# Reading an Antibody Interface on a Bacterial DUF433 Protein

The target is a DUF433 domain-containing protein from bacteria; the name marks a domain family of unknown function, and the chain shown may be one domain of a longer protein. The binder is an antibody Fv, a heavy and a light variable domain. Residues are numbered sequentially along each chain shown, not by an antibody scheme.

Target sequence: MTLSTTIYPYITANKTILGGVPIIEGTRISVRAIAGYYQMGMSVDEILAILSHLRPSQVLSALAYYFDHQQKIDQDLANASDAEFWKSQVLIYP

Starting binder sequence: VH: EVQLQQSGPELVRPGASMKISCKASGYTNTNYYINWVKQSHGKNLEWIGLIFPVFGKSSYNQKFKGKATLTVDKSSSTAYMELLSLTSEDSAVYYCARVNLEGDGFIPEEYWGQGTTLTVSS VL: QAVVTQESALTTSPGETVTLTCRSSTGAITDANFPNWVQEKPDHLFTGLIGGTDNVLPGVPARFSGSLIGDKAALTITGAQTEDEAIYFCALDYVPYLVFGGGTKLTVL

Backbone model:
């Protein structure tokens, strides 16, 4: 599956894997997870130390995808961190 | 065996600051992080934040930014949480929990400290 | 921050199968949320049970299993025992953020 006219090596999306979010191909590591580490201030080398089975090219490609889609990914991360907002949005589940 | 030992219970005055320690033993790997958790009134768990000790990088729940500061002393394998400007609402039991990123890097092992009771008296 | 919702209390009997659920306010829970389950027994004794959807942690009794059911994460106790009476928390990982559910008090009568 092509995610844009720009091809991101090692980045794919498959509905059967993590609900179709962008991931590093051959893994269950999402671009959002890589973006989360980046937002903590981690370098590529620090991310690789945590995810030692990855290559630099895979992390860099995930970051490239992140920068090109930064508004969407940053909103997902901000929503996850905004406890006060979500507490005011009480949802009733069946 | 993996063991997390937290500092003992504290009674402090409003407006003070205090630091809780969490000492790990039995570990040799560097691929882990420490979560800090607040338990209010016997049930509610709130995630405060986490820290990767090797890198000193941390992430905080927005609610606790400015309230909590996470640090680590690598030489003693001790993580610290400092709580600032204490009020009675900070009275709770605080836990550290170590998450090891072993195996395929996606299946954490999680170990909890015994908890530190903080009482902020009026 | 996402709100993670659990049943406040459930009652079961020894030998019964009981399923606890966990729902996110942000949408369907997937493996990417790395749903965890933690047991709290009296005197603040916390023990990790499930370390991501269905990965049972070392030393956890075989009667505990984890899964995704529809949009929810689930913890199933097959053949509940009286010592399983505890509070069970789910937590969702949104690297680098962790969000706890409100906890389910399980009573085994």
């Amino acid at each position: 599956m092509t995610l844009s006219t720009t091809i991101y090596p090692y980045i794919t999306a498959n509905k059967t894997i993590l609900g179709g979010v962008p991931i590093i191909e051959g893994t269950r590591i999402s671009v959002r997870a890589i973006a989360g580490y980046y937002q903590m201030g981690m370098s590529v080398d620090e991310i690789l130390a945590i995810l030692s089975h990855l290559r630099p090219s895979q992390v860099l490609s995930a970051l490239a995808y992140y920068f090109d889609h930064q508004q969407k990914i940053d909103q997902d991360l901000a929503n996850a961190s905004d406890a006060e907002f979500w507490k005011s949005q009480v949802l009733i589940y069946p | 065996e993996v063991q997390l030992q937290q500092s003992g219970p504290e009674l402090v005055r409003p407006g003070a600051s205090m630091k809780i320690s969490c000492k790990a033993s039995g570990y040799t790997n560097t691929n882990y992080y420490i979560n800090w958790v607040k338990q209010s009134h016997g049930k509610n768990l709130e995630w405060i934040g986490l820290i990767f000790p090797v890198f000193g990088k941390s992430s905080y729940n927005q609610k606790f930014k400015g309230k909590a500061t996470l640090t680590v002393d690598k030489s003693s394998s001790t993580a610290y949480m400092e709580l600032l400007s204490l009020t009675s609402e900070d009275s709770a039991v605080y836990y550290c929990a170590r998450v090891n990123l072993e195996g395929d890097g996606f299946i954490p092992e999680e170990y909890w400290g015994q908890g530190t009771t903080l009482t902020v008296s009026s | 921050q996402a709100v993670v919702t659990q049943e406040s209390a459930l009652t079961t009997s020894p030998g019964e199968t009981v399923t606890l659920t966990c729902r996110s306010s942000t949408g369907a829970i997937t493996d990417a949320n790395f749903p965890n389950w933690v047991q709290e027994k009296p005197d603040h004794l916390f023990t990790g049970l499930i370390g991501g959807t269905d990965n049972v942690l070392p030393g956890v009794p075989a009667r505990f299993s984890g899964s995704l059911i529809g949009d929810k994460a689930a913890l199933t106790i097959t053949g509940a025992q009286t010592e399983d009476e505890a509070i069970y928390f789910c937590a969702l990982d949104y690297v680098p953020y962790l969000v706890f559910g409100g906890g389910t008090k399980l009573t085994v009568l």

The site is mostly helical. One helical stretch offers Arg32, Ala33, Gly36, Tyr37, Gln39 and Met40; after a short turn at Gly41 and Met42, another offers Glu46, Ala49 and Ile50. Loops add Leu18, Arg28 and the stretch from Ala78 to Asp82, while Leu77 and Trp86 extend the surface. It is a largely nonpolar site with charged residues among the greasy ones.

The heavy chain lies over Met40 to Ile50, with Phe52 and Phe55 against the nonpolar surface and Lys57 in a salt bridge with the target's Glu46. The light chain covers Leu18 and Arg28 with CDR-L1, and the Gly36 and Ala80 regions with CDR-L3. Everything here, structures and outcomes alike, is computed; no binding has been measured. Each step alters the reference, the best design so far.

## The CDR-H2 aromatics over Met42 and Ile50

A change is made to the heavy chain: p.Phe55Tyr. In CDR-H2, heavy Phe55 lies against the target's Met42, Glu46, Ala49 and Ile50. The predicted outcome for binding is a decline, and Phe55 stays. The model settles on no dependable placement for the variant, so its new contacts cannot be read. Tyrosine adds a polar hydroxyl to a ring in mostly nonpolar surroundings, which may be the cost.

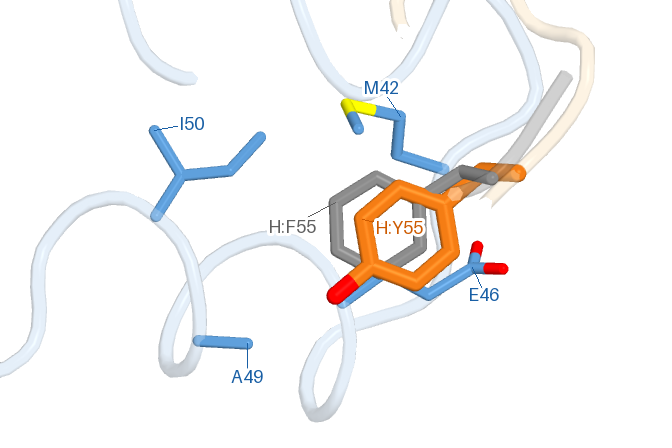
Heavy p.Phe55Tyr, with the old side chain in gray, the new one in orange and the target's Met42, Glu46, Ala49 and Ile50 in blue. Each close-up shows one of several predicted models, with close polar atoms joined by dashes; the text follows the consensus of the predictions, so the two can differ.

The next step turns to the neighbouring aromatic with heavy p.Phe52Leu. Phe52 touches the target's Tyr37, Met40, Met42 and Ile50, bridging the two helical stretches. The mutant looks like a step backward in the prediction, and the reference is unchanged. Again no reliable pose emerges. Leucine is nonpolar too, so the likely loss is the broad, flat ring that Phe52 offers to several residues at once.

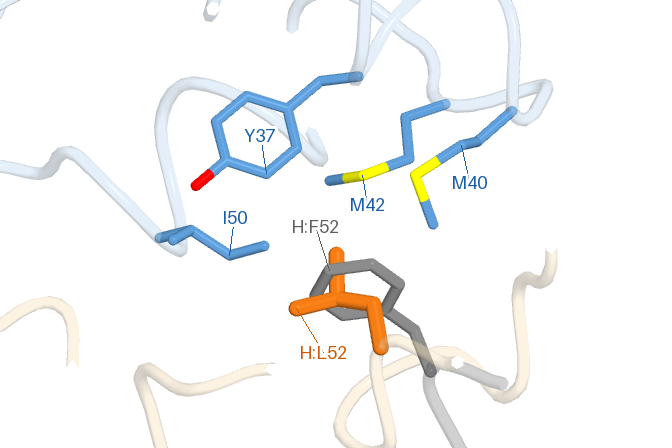
Heavy p.Phe52Leu beside the target's Tyr37, Met40, Met42 and Ile50.

## Where the two chains flank the helices

Three replacements now come together: heavy p.Leu50Trp, light p.Thr26Val and light p.Tyr94Phe. Heavy Leu50 only grazes the target's Met40, light Thr26 in CDR-L1 rests on Trp86, and light Tyr94 in CDR-L3 sits against Ala80. The triple variant's affinity for the target is estimated to be lower than that of the reference, so none of the three is kept. With no trustworthy pose, the decline cannot be assigned to any one of them. A bulky tryptophan at a barely used position is one plausible source of strain.

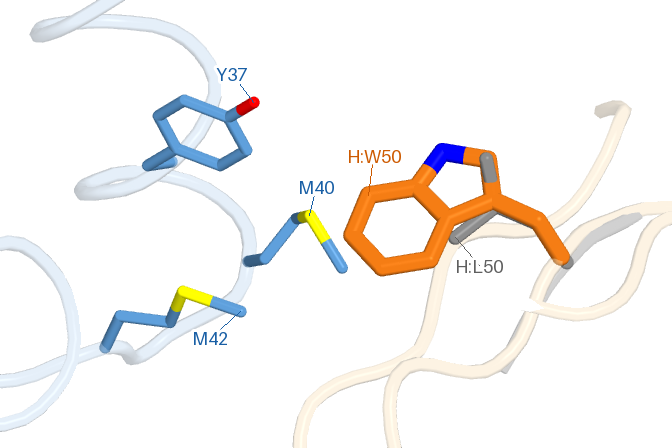
Heavy p.Leu50Trp, laid onto the earlier design's pose, with the target's Tyr37, Met40 and Met42.

In CDR-H1, the replacement is heavy p.Asn31Tyr. The side chain of heavy Asn31 hydrogen-bonds to the backbone of the target's Ile50 and also touches that residue. The predicted outcome for binding is a decline, and Asn31 remains. The tyrosine's position is not resolved with confidence. Asparagine is small and polar, suited to meeting an exposed backbone group; the much larger tyrosine probably fits less easily in the same space.

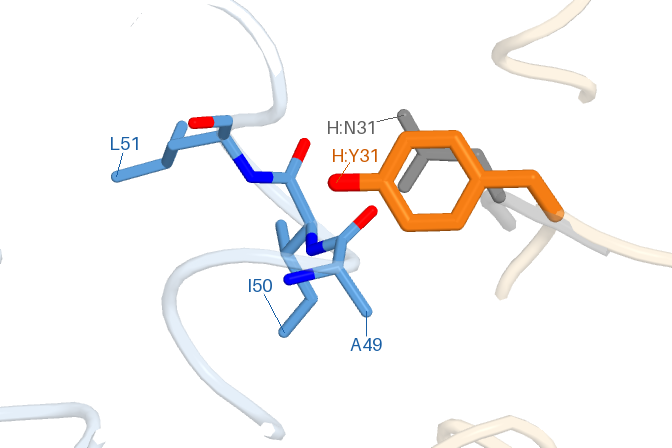
Heavy p.Asn31Tyr, laid onto the earlier design's pose, near the target's Ala49, Ile50 and Leu51.

Another trio follows: heavy p.Leu50Phe, heavy p.Phe55Trp and light p.Thr26Gln. The old residues have the roles already described: Leu50 at the margin of Met40, Phe55 over Met42, Glu46, Ala49 and Ile50, and light Thr26 on Trp86. Honestly, the mutant looks like a step backward by prediction, and the reference stands. No firm contacts can be drawn for the new side chains, and the three effects cannot be separated. Extra bulk at heavy 55 may contribute, since tryptophan is larger than the phenylalanine it replaces.

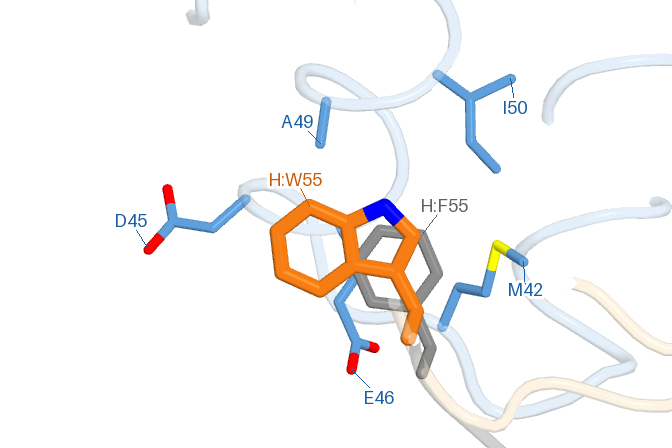
Heavy p.Phe55Trp, laid onto the earlier design's pose, with the target's Met42, Asp45, Glu46, Ala49 and Ile50.

The following step concerns CDR-L3 alone: light p.Tyr94Glu. Light Tyr94 lies against the target's Ala80, a small nonpolar residue. The variant's affinity is estimated to be lower than that of the reference, and the tyrosine is retained. The model gives no secure view of the glutamate. A negative charge gains little from an alanine methyl group, and the aromatic surface is gone; that is the simplest reading.

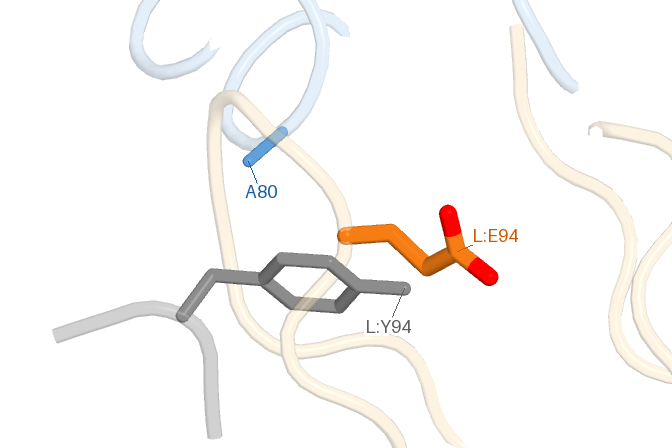
Light p.Tyr94Glu, laid onto the earlier design's pose, beside the target's Ala80.

Three heavy-chain positions on the fringe of the contact change next: p.Ser58Leu, p.Asp104Glu and p.Phe106Leu. Ser58 in CDR-H2 only brushes the target's Met40, while Asp104 and Phe106 in CDR-H3 have no steady contact with the target. The predicted outcome for binding is a decline, and all three replacements are dropped. No confident pose is available, and the old contacts do not explain the result. CDR-H3 residues can matter by shaping their own loop, but nothing here shows which replacement does the harm.

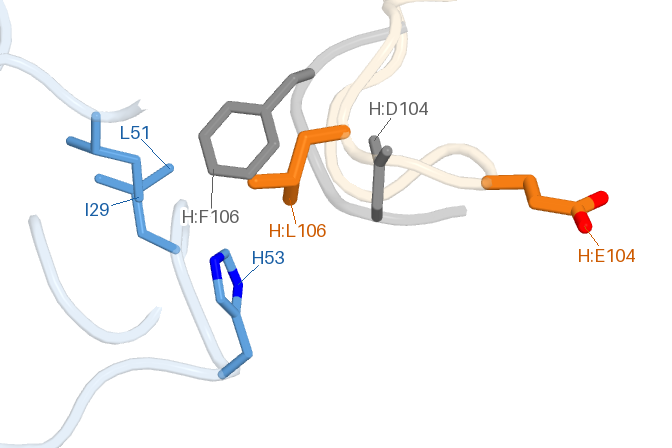
Heavy p.Phe106Leu and p.Asp104Glu, laid onto the earlier design's pose, near the target's Ile29, Leu51 and His53.

## Heavy 55 and the CDR-L1 acid

Heavy position 55 is now tested with p.Phe55Pro, which exchanges the ring over Met42, Glu46, Ala49 and Ile50 for a compact, rigid side chain. By prediction, the mutant looks like a wash, and Phe55 is kept. Proline still touches Met42 and Glu46 but not Ala49 or Ile50. The pose shifts: light Tyr97 gains Ala80, while light Val3 leaves Trp86 and light Asp31 no longer lies against Arg28. Proline is small and nonpolar, which may let the site tolerate it despite the lost contacts.

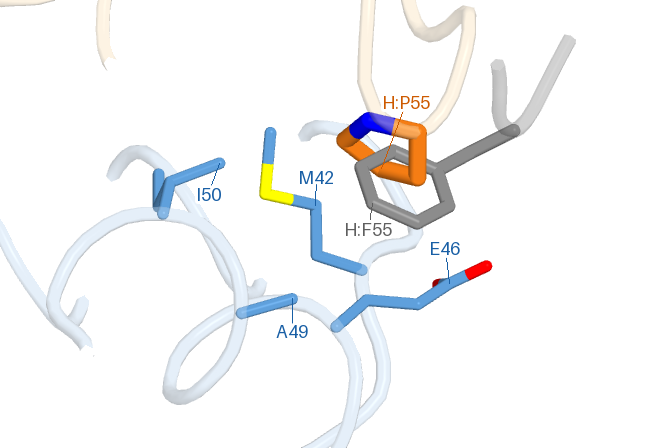
Heavy p.Phe55Pro with the target's Met42, Glu46, Ala49 and Ile50.

On the light chain, the replacement is p.Asp31Glu. In CDR-L1, Asp31 touches the target's Leu18 and Arg28 and forms a salt bridge with Arg28. The variant's affinity for the target is estimated to be higher than that of the reference, so Glu31 is carried forward. Its side chain keeps the salt bridge and adds a hydrogen bond to the backbone of Leu18. Light Phe34 now reaches Leu18, while light Thr30 lets go of it. Glutamate preserves the charge on a longer side chain, which probably helps it serve both partners.

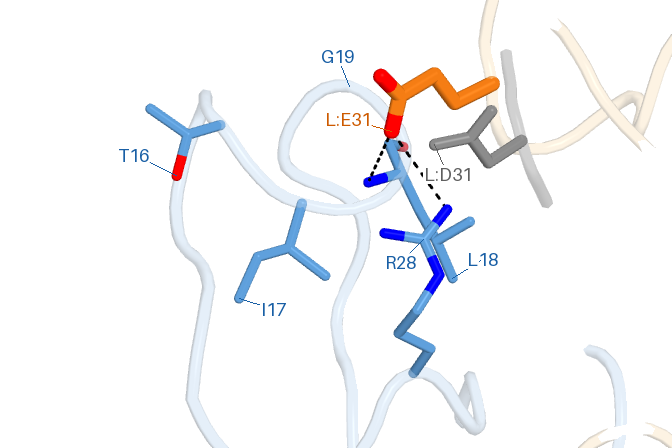
Light p.Asp31Glu among the target's Thr16, Ile17, Leu18, Gly19 and Arg28.

## Between the helices: heavy 52, heavy 55 and light 96

With Glu31 in place, heavy Phe52 is replaced again, this time by p.Phe52Ile. The phenylalanine still covers the target's Tyr37, Met40, Met42 and Ile50. The predicted outcome for binding is a decline, and Phe52 remains. The isoleucine cannot be placed with confidence. Like leucine, it is nonpolar but has no aromatic ring, so the inference drawn for leucine fits here too.

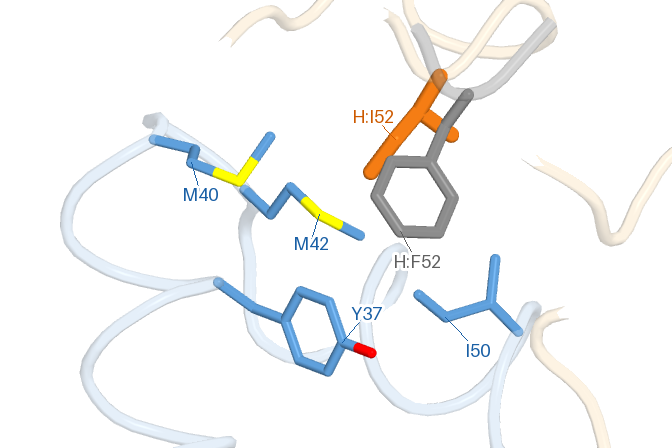
Heavy p.Phe52Ile with the target's Tyr37, Met40, Met42 and Ile50.

CDR-L3 then receives light p.Pro96Arg. In the reference, light Pro96 rests on the target's Met40. In the prediction, the mutant looks like a wash, and proline stays for now. Arginine does find partners: it lies along Gly36 and Gln39 and hydrogen-bonds to Gln39. Light Val95 also gains Arg32 and Leu77, while light Gln1 loses Ala83. The new polar contact may be offset by the cost of ordering a long, flexible, charged side chain.

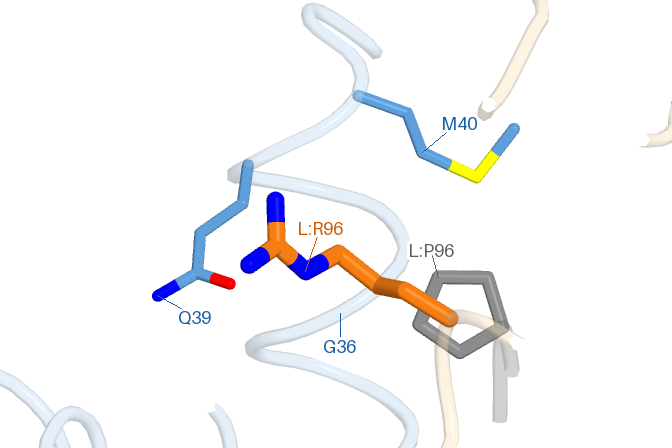
Light p.Pro96Arg with the target's Gly36, Gln39 and Met40.

Heavy 55 is revisited with p.Phe55Val. In the current reference, Phe55 lies against the target's Glu46, Ala49 and Ile50. The variant's affinity is estimated to be much higher than that of the reference, a large improvement, and Val55 is carried forward. Valine touches Met42, Glu46 and Ile50. Elsewhere heavy Asp104 reaches His53, but heavy Asn31 loses both its hydrogen bond and its contact with Ile50, and light Gln1 leaves Ala83. The contacts alone do not account for so large a gain. A compact nonpolar side chain probably suits this spot better than a big ring.

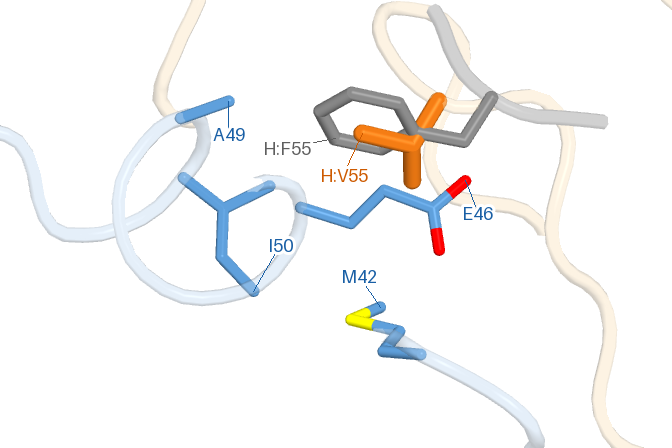
Heavy p.Phe55Val with the target's Met42, Glu46, Ala49 and Ile50.

On this new background, light p.Pro96Arg is made once more. Pro96 now touches the target's Gly36 and Met40. The predicted outcome for binding is an improvement, and Arg96 joins the reference. Arginine meets Gly36, Gln39 and Met40 and hydrogen-bonds to Gln39. As the pose shifts, heavy Asn31 regains Ile50 and light Val95 gains Leu77, while light Ala32 loses Val21. The same replacement made little difference before, so its value seems to depend on its surroundings; its polar end and long carbon chain can use both Gln39 and Met40.

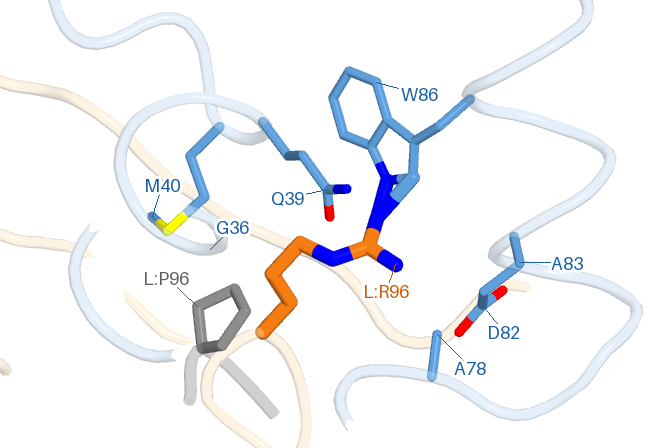
Light p.Pro96Arg with the target's Gly36, Gln39, Met40, Ala78, Asp82, Ala83 and Trp86.

## CDR-L1 beside Asp76, and its neighbours

Three small replacements arrive together: heavy p.Ser58Thr + light p.Ala32Ser + light p.Asn33Asp. Heavy Ser58 skims the target's Met40, the backbone of light Ala32 hydrogen-bonds to Arg32, and light Asn33 only just reaches Arg32. By prediction, the mutant looks like an improvement, and all three are carried forward. Light Ser32 keeps its backbone hydrogen bond and adds contact and a hydrogen bond with Asp76. Thr58 still only skims Met40, and Asp33 has no steady contact. Heavy Asn31 gains Leu51, light Glu31 gains Gly19 and light Tyr94 gains Leu77, while heavy Ser59 loses Met40 and Glu31 loses its hydrogen bond to Leu18. Serine's small polar group suits an acidic neighbour, but the gain belongs to the trio until the replacements are tested apart.

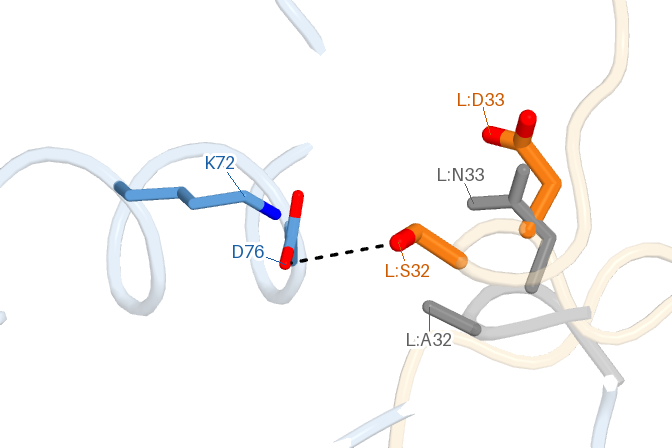
Light p.Ala32Ser and p.Asn33Asp near the target's Lys72 and Asp76, with the old binder laid onto the new pose.

Light 96 is then stripped back with p.Arg96Gly. Arg96 now touches the target's Gly36, Gln39, Met40 and Trp86 and hydrogen-bonds to Gln39. The variant's affinity is estimated to be far lower than that of the reference, and Arg96 is kept. Glycine only skims Met40. Light Tyr94 gains Ala80, but light Ser32 loses Asp76 and the backbone of light Asp93 loses its hydrogen bond to Arg32. With no side chain, glycine cannot replace arginine's contacts, the likeliest reason for the large decline.

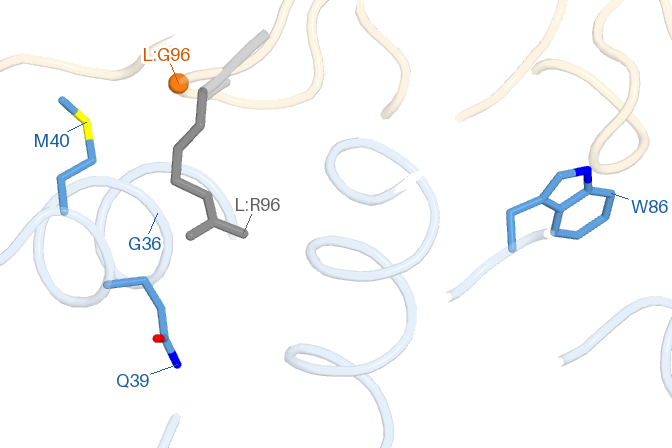
Light p.Arg96Gly with the target's Gly36, Gln39, Met40 and Trp86.

In CDR-L2, the replacement is light p.Asn55Tyr. Light Asn55 hydrogen-bonds to the target's Arg28. The predicted outcome for binding is no real change, and asparagine stays. Tyrosine lies against Arg28 without the hydrogen bond; light Arg96 gains Phe85, and heavy Asn31 loses Leu51. An aromatic ring can rest well against an arginine, which may roughly repay the lost polar contact.

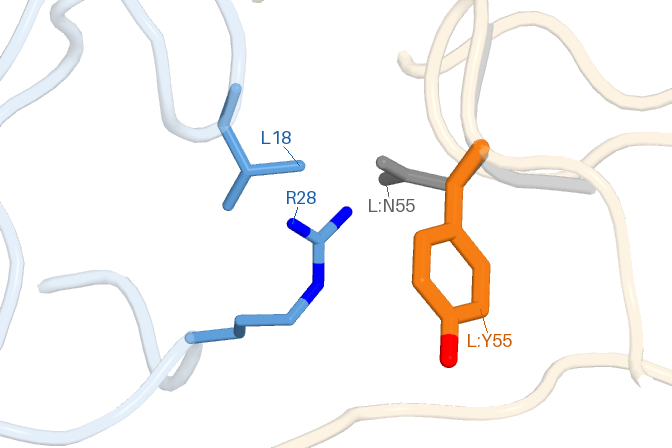
Light p.Asn55Tyr beside the target's Leu18 and Arg28.

CDR-H3 is altered next, through heavy p.Leu101Arg. Leu101 sits against the target's Ile50 and Leu51. The mutant looks like a step backward in the prediction, and Leu101 remains. Arginine finds no steady contact. The shifted pose returns heavy Ser59 to Met40 and restores light Glu31's salt bridge with Arg28 and hydrogen bond to the Leu18 backbone, but heavy Asn31 loses Leu51 and its hydrogen bonds to Ser52. A charged side chain is a poor match for a nonpolar patch, which fits the decline.

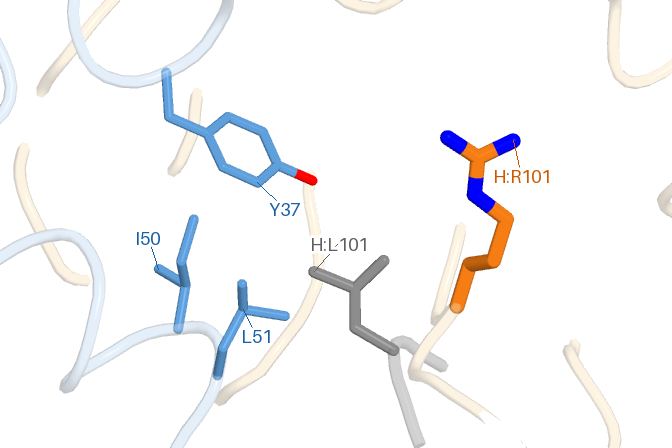
Heavy p.Leu101Arg with the target's Tyr37, Ile50 and Leu51.

## The assembled interface

The overall best is the reference left after this step. It carries heavy p.Phe55Val + p.Ser58Thr and light p.Asp31Glu + p.Ala32Ser + p.Asn33Asp + p.Pro96Arg, and is predicted to bind far better than the starting design.

Final binder sequence: VH: EVQLQQSGPELVRPGASMKISCKASGYTNTNYYINWVKQSHGKNLEWIGLIFPVVGKTSYNQKFKGKATLTVDKSSSTAYMELLSLTSEDSAVYYCARVNLEGDGFIPEEYWGQGTTLTVSS VL: QAVVTQESALTTSPGETVTLTCRSSTGAITESDFPNWVQEKPDHLFTGLIGGTDNVLPGVPARFSGSLIGDKAALTITGAQTEDEAIYFCALDYVRYLVFGGGTKLTVL

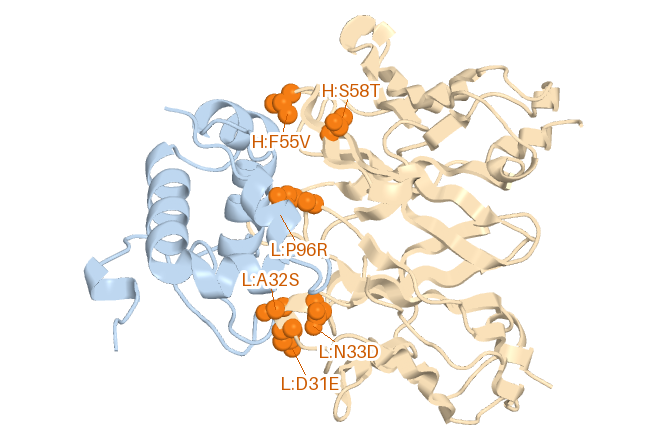
The whole final complex, with the target in pale blue, the binder in pale orange and the side chains that differ from the start shown as orange spheres.

## What this target wants from a binder

Over the nonpolar surface from Tyr37 to Leu51, the predictions favor an aromatic phenylalanine at heavy 52, where both leucine and isoleucine fare worse, and a compact nonpolar side chain at heavy 55. There valine does best, proline merely holds level and tyrosine declines; tryptophan was tried only in company. Leucine at heavy 101 is favored over a charged arginine. Asparagine at heavy 31 is favored over tyrosine, in keeping with its small size and hydrogen bonding around Ile50 and Ser52.

On the light chain, the predictions favor a long side chain at position 96 that can reach Gln39 and lie along Met40. Arginine does this, though its benefit over proline depends on the rest of the interface, and glycine is strongly disfavored. At light 31 an acid near Arg28 is favored, glutamate over aspartate, although the final pose does not show that salt bridge. Light 94 favors tyrosine over glutamate. Serine at light 32 is promising beside Asp76, but its share of the joint gain is unresolved, and light 55 accepts asparagine or tyrosine equally.

What to avoid, on these predictions, is charge against the nonpolar patches, extra size or polarity at heavy 55, and the loss of side-chain reach at light 96.